Fitting a nanobody to a putative cold-shock DNA-binding protein

The surface we are covering is a patch of exposed phenylalanines on the beta strands of a putative cold-shock DNA-binding protein, with lysines and acidic residues around its rim. Our binder is a nanobody. Every complex here is modeled, and every binding outcome is a prediction, not a measurement.

Here is the target: MPTGTVKFFNEDKGFGFITPENGGTDVFVHVSALQRGGTLKEGQKVSYELGQDRKTGKSKAENVSAL

Here is the starting nanobody: QVQLVESGGGLVQAGGSLRLSCAASGSIDSIDILGWYRQAPGKQRELVAVIYNKGYTSYADSVEGRSTISSDNAKNTVYLQLSSLKPEDTAVYYCNAEDLLRRRSGGDGDYWGQGTQVTVSS

Folding the sequences together gives this model.
Amino acid sequence: MPTGTVKFFNEDKGFGFITPENGGTDVFVHVSALQRGGTLKEGQKVSYELGQDRKTGKSKAENVSAL
Amino acid sequence: QVQLVESGGGLVQAGGSLRLSCAASGSIDSIDILGWYRQAPGKQRELVAVIYNKGYTSYADSVEGRSTISSDNAKNTVYLQLSSLKPEDTAVYYCNAEDLLRRRSGGDGDYWGQGTQVTVSS
Repeated sequence: MPTGTVKFFNEDKGFGFITPENGGTDVFVHVSALQRGGTLKEGQKVSYELGQDRKTGKSKAENVSAL
Repeated sequence: QVQLVESGGGLVQAGGSLRLSCAASGSIDSIDILGWYRQAPGKQRELVAVIYNKGYTSYADSVEGRSTISSDNAKNTVYLQLSSLKPEDTAVYYCNAEDLLRRRSGGDGDYWGQGTQVTVSS
């Protein structure tokens, strides 16, 4: 299961990026992907699944949980 | 509506550099993410670099260390500096802008330019 650290999160706009623990390209995360709602903070460790935005095909994090 | 116009592409020899420009106009105050994507023949369009709120940036692994994304807010222009170019960097480079609130509301908030060709010869 992929894990990473929130690199940046804009609370007003509800999005940010996750730096994967094992390296690789940063992963976009939207607040709607949080399993239990709420928000994220810079430096927060999370688990997630890799997915794609259906409209654009761009990679994004899904089923995101704080660790 | 947002319009994006790319420029700066062309033919360059391997090891060379190019600076791509993307001029944005229209309702640009609502744009959350600006970035560059590229598509080589026979390949999927891939992320190159993005810049978002407060100047945070992220780069694809394939160009990390060889590219810099930056912005000039006075000119509403985003730049992609490419250096140490390789033939594998040959692609059409697209500017992209996202209004995430509009997209989440089911609207059309994902904007693309027409693309600019970069060709790297050996």

Numbering runs sequentially along each chain, not by an antibody scheme. Each mutant is compared with the baseline, the best design so far, and every substitution is in the binder.

Should p.Ile33Pro be made, recognition of the target is predicted to deteriorate. Ile33, in CDR1, rests against the target's Phe15 and Phe28, and with proline the model cannot place the binder reliably. Proline may both reach the rings less well and distort the loop, so we keep isoleucine.

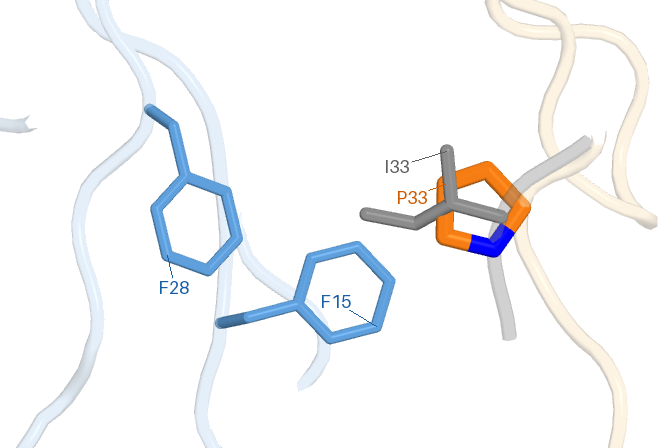
Here p.Ile33Pro is laid onto the earlier pose beside Phe15 and Phe28, with the old side chain gray, the new one orange and target residues blue. In every panel, a dashed line is a polar contact in that particular model; the discussion ignores those that don't recur across predictions.

Next we assess p.Tyr56Asn, and the predicted verdict is neutral. This CDR2 tyrosine lies against the target's Phe8 and hydrogen-bonds to its Glu42. Asparagine keeps the first contact and loses the second, suggesting that the hydrogen bond contributes little. The baseline is unchanged.

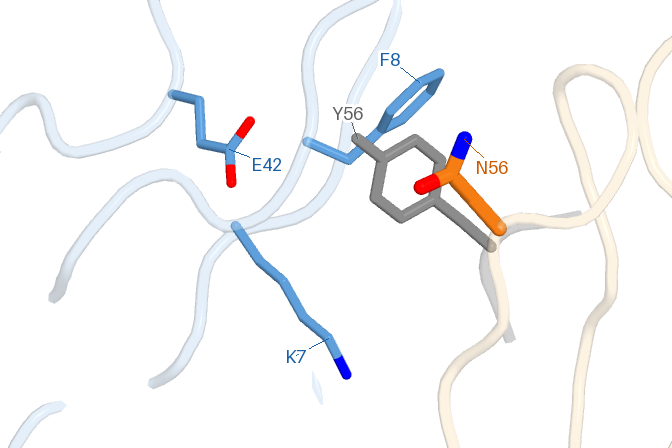
The p.Tyr56Asn substitution is shown with the target's Lys7, Phe8 and Glu42.

The model suggests that p.Asp110Asn leaves affinity about where it was. Asp110, in CDR3, touches the target's Thr56 and forms a salt bridge with its Lys58. Asparagine, similar in shape but uncharged, still touches Thr56 and hydrogen-bonds to the lysine. That seems an adequate replacement, but with no gain, aspartate stays.

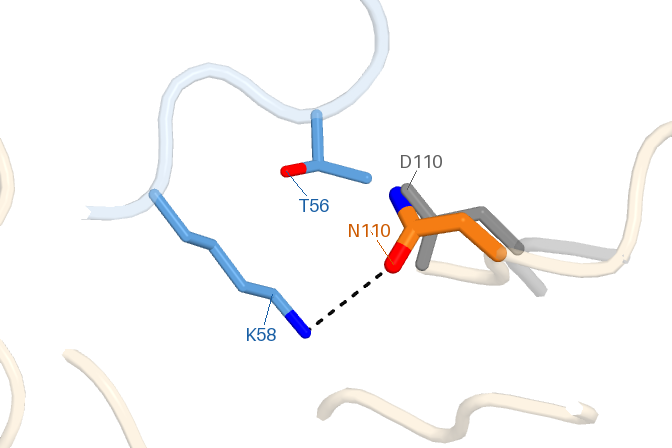
Position 110 is drawn for p.Asp110Asn with the target's Thr56 and Lys58.

The p.Leu100Ile mutant is a keeper, predicted to bind the target better. Both side chains at this CDR3 position press against the target's Phe15 and Phe28. Nearby, the binder's Leu101 now meets the target's Lys13, while its Arg104 loses a hydrogen bond to the target's His30. Isoleucine branches closer to the backbone, which may seat the loop differently on the rings. This becomes the baseline.

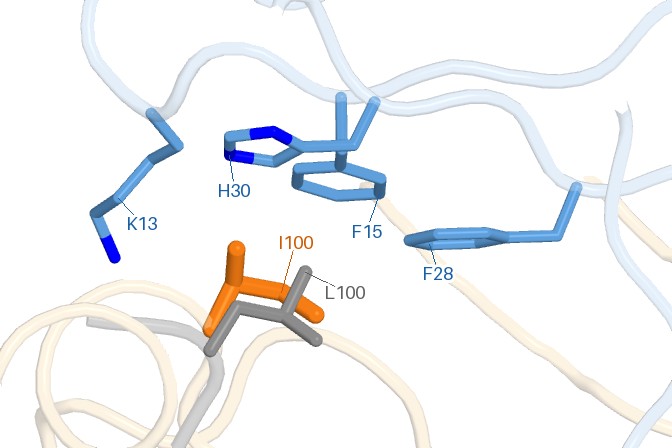
The view of p.Leu100Ile includes the target's Lys13, Phe15, Phe28 and His30.

Adding p.Arg104Lys to the binder should make predicted binding tighter. In the baseline, this CDR3 arginine leans on the target's His30 and hydrogen-bonds to its Ser32. Lysine keeps the His30 contact, gives up the hydrogen bond and sits near the target's Lys60, a like charge. Those changes do not explain the gain, but we carry Lys104 forward alongside Ile100.

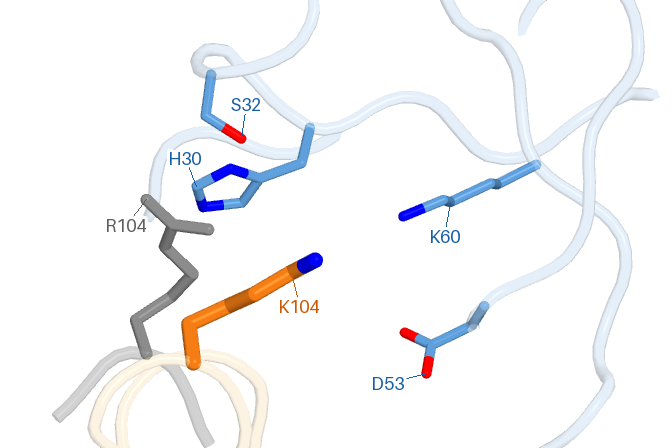
The target's His30, Ser32, Asp53 and Lys60 accompany p.Arg104Lys.

Should we make p.Thr57His, recognition is expected to deteriorate. This CDR2 residue hydrogen-bonds to the target's Lys7 through the backbone, and histidine does the same, so the contacts offer no explanation. Perhaps threonine, which favors extended backbones, supports the local shape better. It stays.

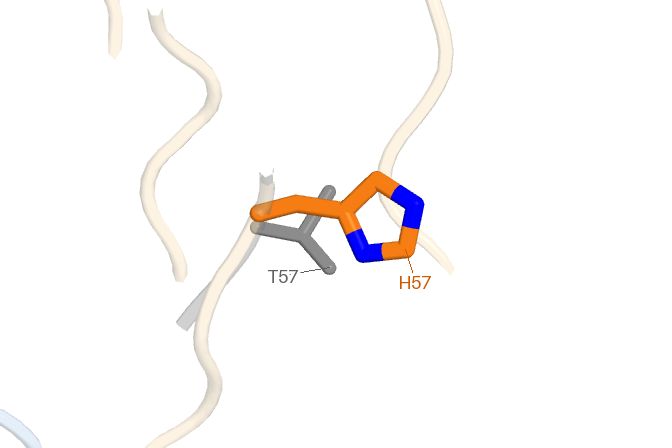
This is p.Thr57His, with no target residue close enough to draw.

For p.Asp32Tyr, the computed verdict is a large loss. Asp32, in CDR1, nestles against the target's Lys13 and Phe15 and pairs its charge with that lysine. Tyrosine removes the charge and adds a bulky ring, and no dependable complex emerges. Either change could be responsible, and we retain aspartate.

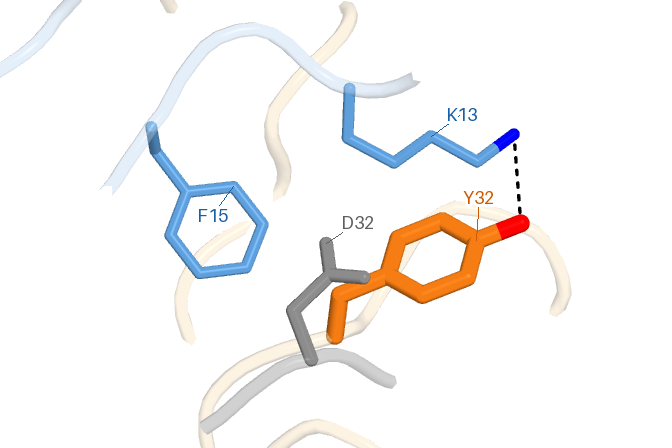
Here p.Asp32Tyr appears with the target's Lys13 and Phe15.

The model suggests that p.Leu101Val leaves affinity essentially unchanged. Leucine and the shorter valine both lie against the target's Lys13, whose side chain has a hydrocarbon stretch suited to such contact. This CDR3 position appears to tolerate either size, and the baseline keeps leucine.

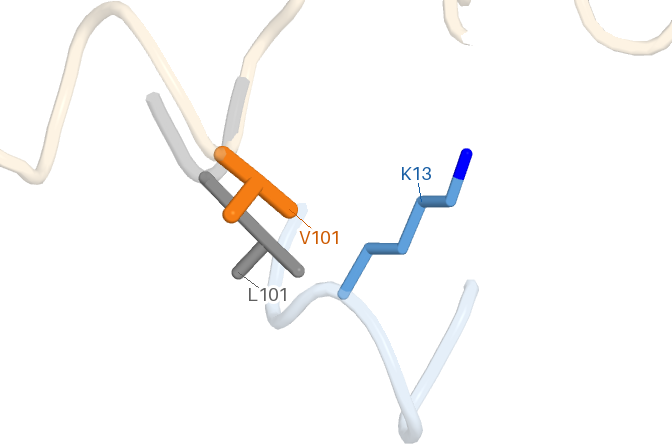
The p.Leu101Val substitution is drawn beside the target's Lys13.

The p.Ile100Leu mutant is one to drop, predicted to bind far worse. Ile100 covers the target's Phe15 and Phe28, and restoring leucine leaves the binding arrangement uncertain. Notice that leucine did reach both rings in the starting design, which had Arg104. Its effect may therefore depend on the rest of the loop, though both comparisons favor isoleucine.

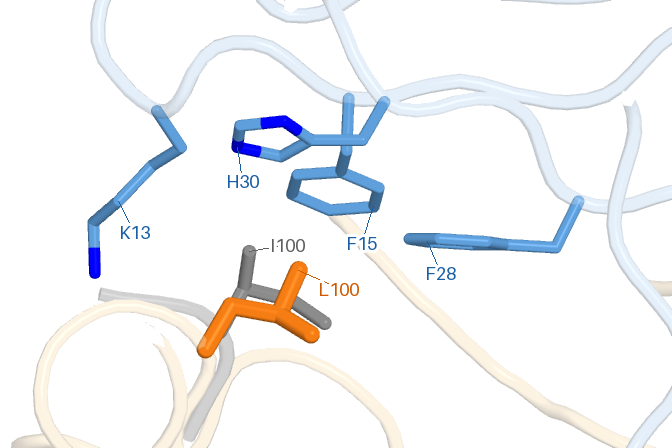
The reversal p.Ile100Leu is shown with the target's Lys13, Phe15, Phe28 and His30.

Adding p.Ser58Ile should make binding much weaker in the model. This CDR2 serine touches the target's Asp26 and hydrogen-bonds to it. Isoleucine still touches Asp26 and also reaches the target's Phe17, while the binder's Lys104 is no longer close to the target's Lys60. Despite those apparent benefits, a bulky hydrocarbon beside a carboxylate is probably a poor exchange for a small hydroxyl. We keep serine.

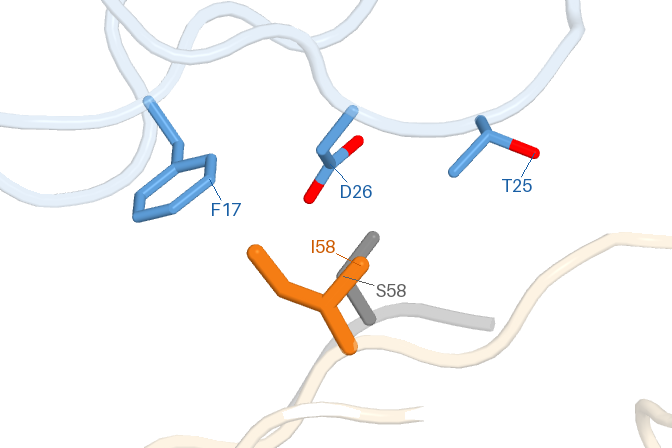
The target's Phe17, Thr25 and Asp26 are drawn around p.Ser58Ile.

Should p.Asp110Ser be made, predicted recognition deteriorates. Serine only grazes the target's Thr56 and loses the salt bridge to its Lys58, and the binder's Glu98 stops packing against that lysine too. Since asparagine is tolerated here, the likely requirement is a polar group that reaches Lys58, charged or not. Asp110 remains.

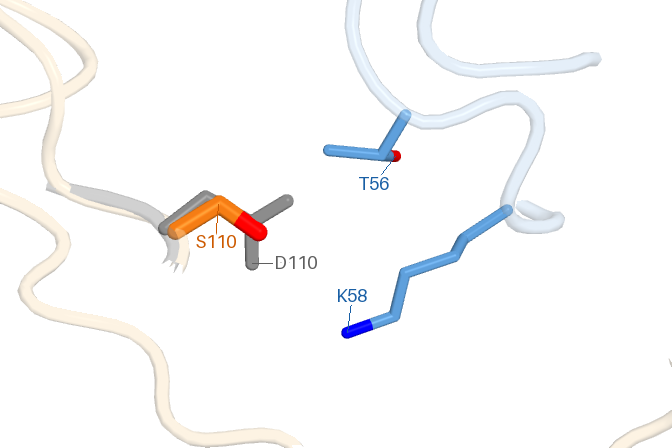
Here p.Asp110Ser is seen with the target's Thr56 and Lys58.

We assess p.Gly106Trp, and the modeled verdict is neutral. Gly106, in CDR3, only brushes the target's Lys55, and tryptophan finds no lasting contact with the target. The large ring presumably stays clear of the interface, and we do not carry it forward.

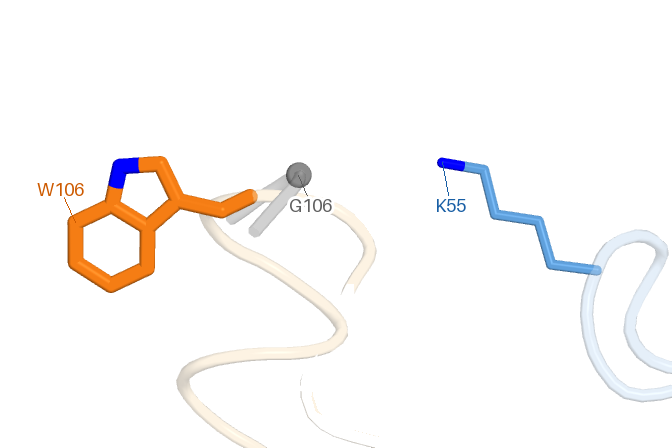
The view of p.Gly106Trp includes the target's Lys55.

The model suggests that p.Gly106Pro leaves affinity far lower than before. Where glycine skims the target's Lys55, proline skims its Asp53, Arg54 and Lys55. Elsewhere, the binder's Glu98 loses its packing against the target's Lys58, and its Lys104 leaves the target's His30 and Lys60. Because tryptophan is tolerated, proline's backbone restriction is a likelier cause than bulk. Glycine stays.

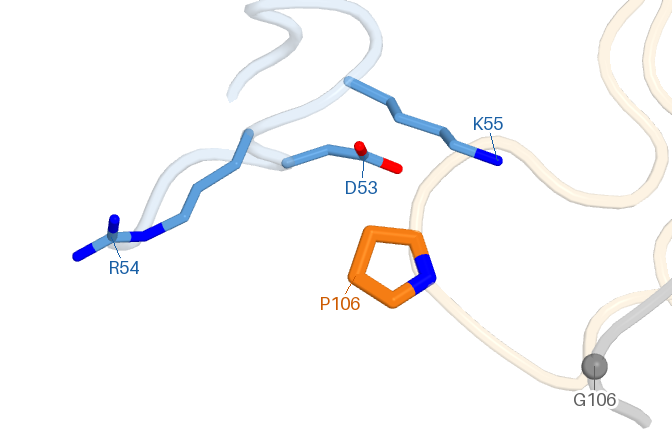
For p.Gly106Pro, the old binder is laid onto the new pose beside the target's Asp53, Arg54 and Lys55.

The p.Tyr59Lys mutant is one to set aside, predicted to bind worse. Either residue at this CDR2 position makes only glancing contact with the target's Thr25, but with lysine the neighboring Ser58 loses its hydrogen bond to the target's Asp26. The tyrosine may help by holding this part of the binder in shape.

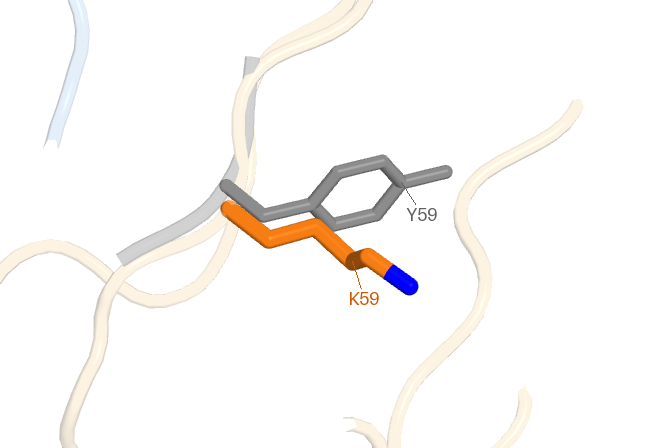
The p.Tyr59Lys substitution appears without target residues, none being near enough to draw.

Adding p.Tyr52Met is expected to make binding weaker. In the baseline, this CDR2 tyrosine sits against the target's Phe8 and Phe17. Methionine touches both and Phe15 as well, while the binder's Asn53 loses contact with Phe8. A rigid ring probably fits this aromatic surface better than a flexible chain, even one touching more residues. We keep tyrosine.

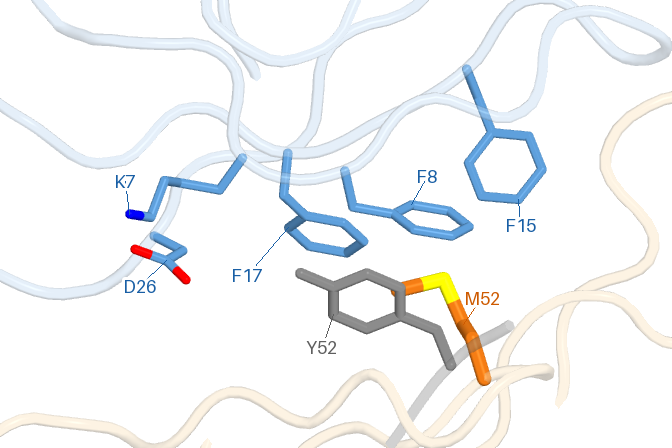
The target's Lys7, Phe8, Phe15, Phe17 and Asp26 frame p.Tyr52Met.

Should p.Gly55Arg be made, recognition is predicted to improve. Neither residue at this CDR2 position holds a consistent contact with the target. Elsewhere, the binder's framework Leu47 meets the target's Thr25, and its Tyr52 now touches and hydrogen-bonds to the target's Asp26. The binder's Ser58 loses its earlier hydrogen bond to that aspartate, its Glu98 loses packing against the target's Lys58, and its Lys104 is no longer near the target's Lys60. The benefit looks indirect, perhaps a reseating of CDR2, and this becomes the baseline.

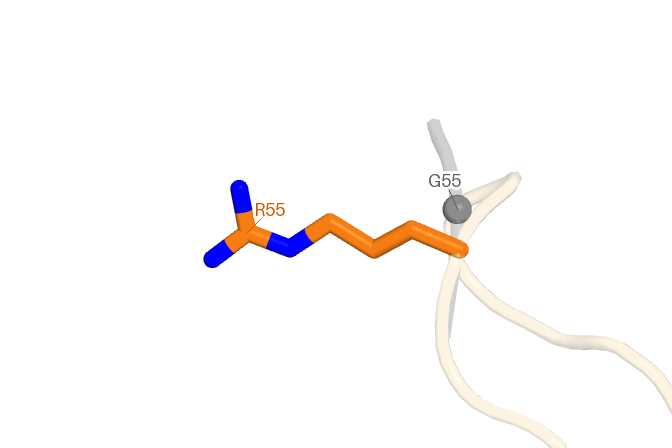
This is p.Gly55Arg, with no target residue close enough to show.

Our best design is therefore p.Gly55Arg + p.Leu100Ile + p.Arg104Lys. It is predicted to bind far better than the starting nanobody, although confidence in the modeled interface is only moderate.

Here is its sequence: QVQLVESGGGLVQAGGSLRLSCAASGSIDSIDILGWYRQAPGKQRELVAVIYNKRYTSYADSVEGRSTISSDNAKNTVYLQLSSLKPEDTAVYYCNAEDILRRKSGGDGDYWGQGTQVTVSS

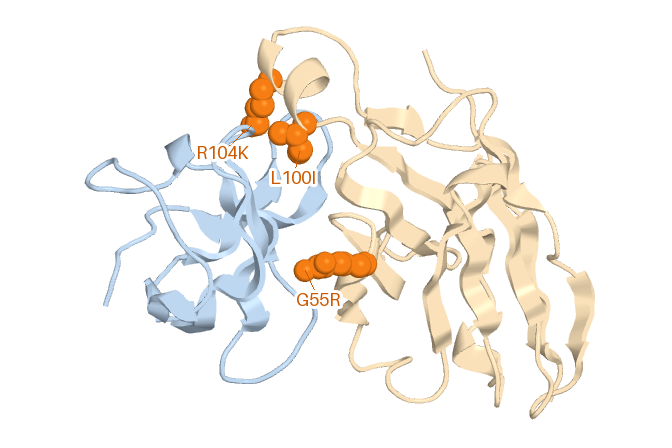
The whole final complex shows the target in pale blue, the binder in pale orange and the side chains that differ from the start as orange spheres.

So what does this target want? At the center, the predictions favor well-fitted hydrophobic and aromatic side chains: the binder's Ile33 and Ile100 on the target's Phe15 and Phe28, and its Tyr52 on Phe8 and Phe17. Around the rim they favor polar partners: the binder's Asp32 for the target's Lys13, a small Ser58 beside Asp26, and aspartate or asparagine at 110 for Lys58, which the binder's Asn96 and Glu98 also engage. The binder's Arg103 pairs with the target's Asp53, though that position is untested.

The predictions also favor Arg55, Thr57, Tyr59 and Lys104 in the binder, for reasons the contacts do not settle, and allow some latitude at 56, 101 and 106. They argue against proline at 33 or 106, tyrosine at 32, isoleucine at 58, methionine at 52, leucine at 100 and a side chain at 110 too short to reach the target's Lys58.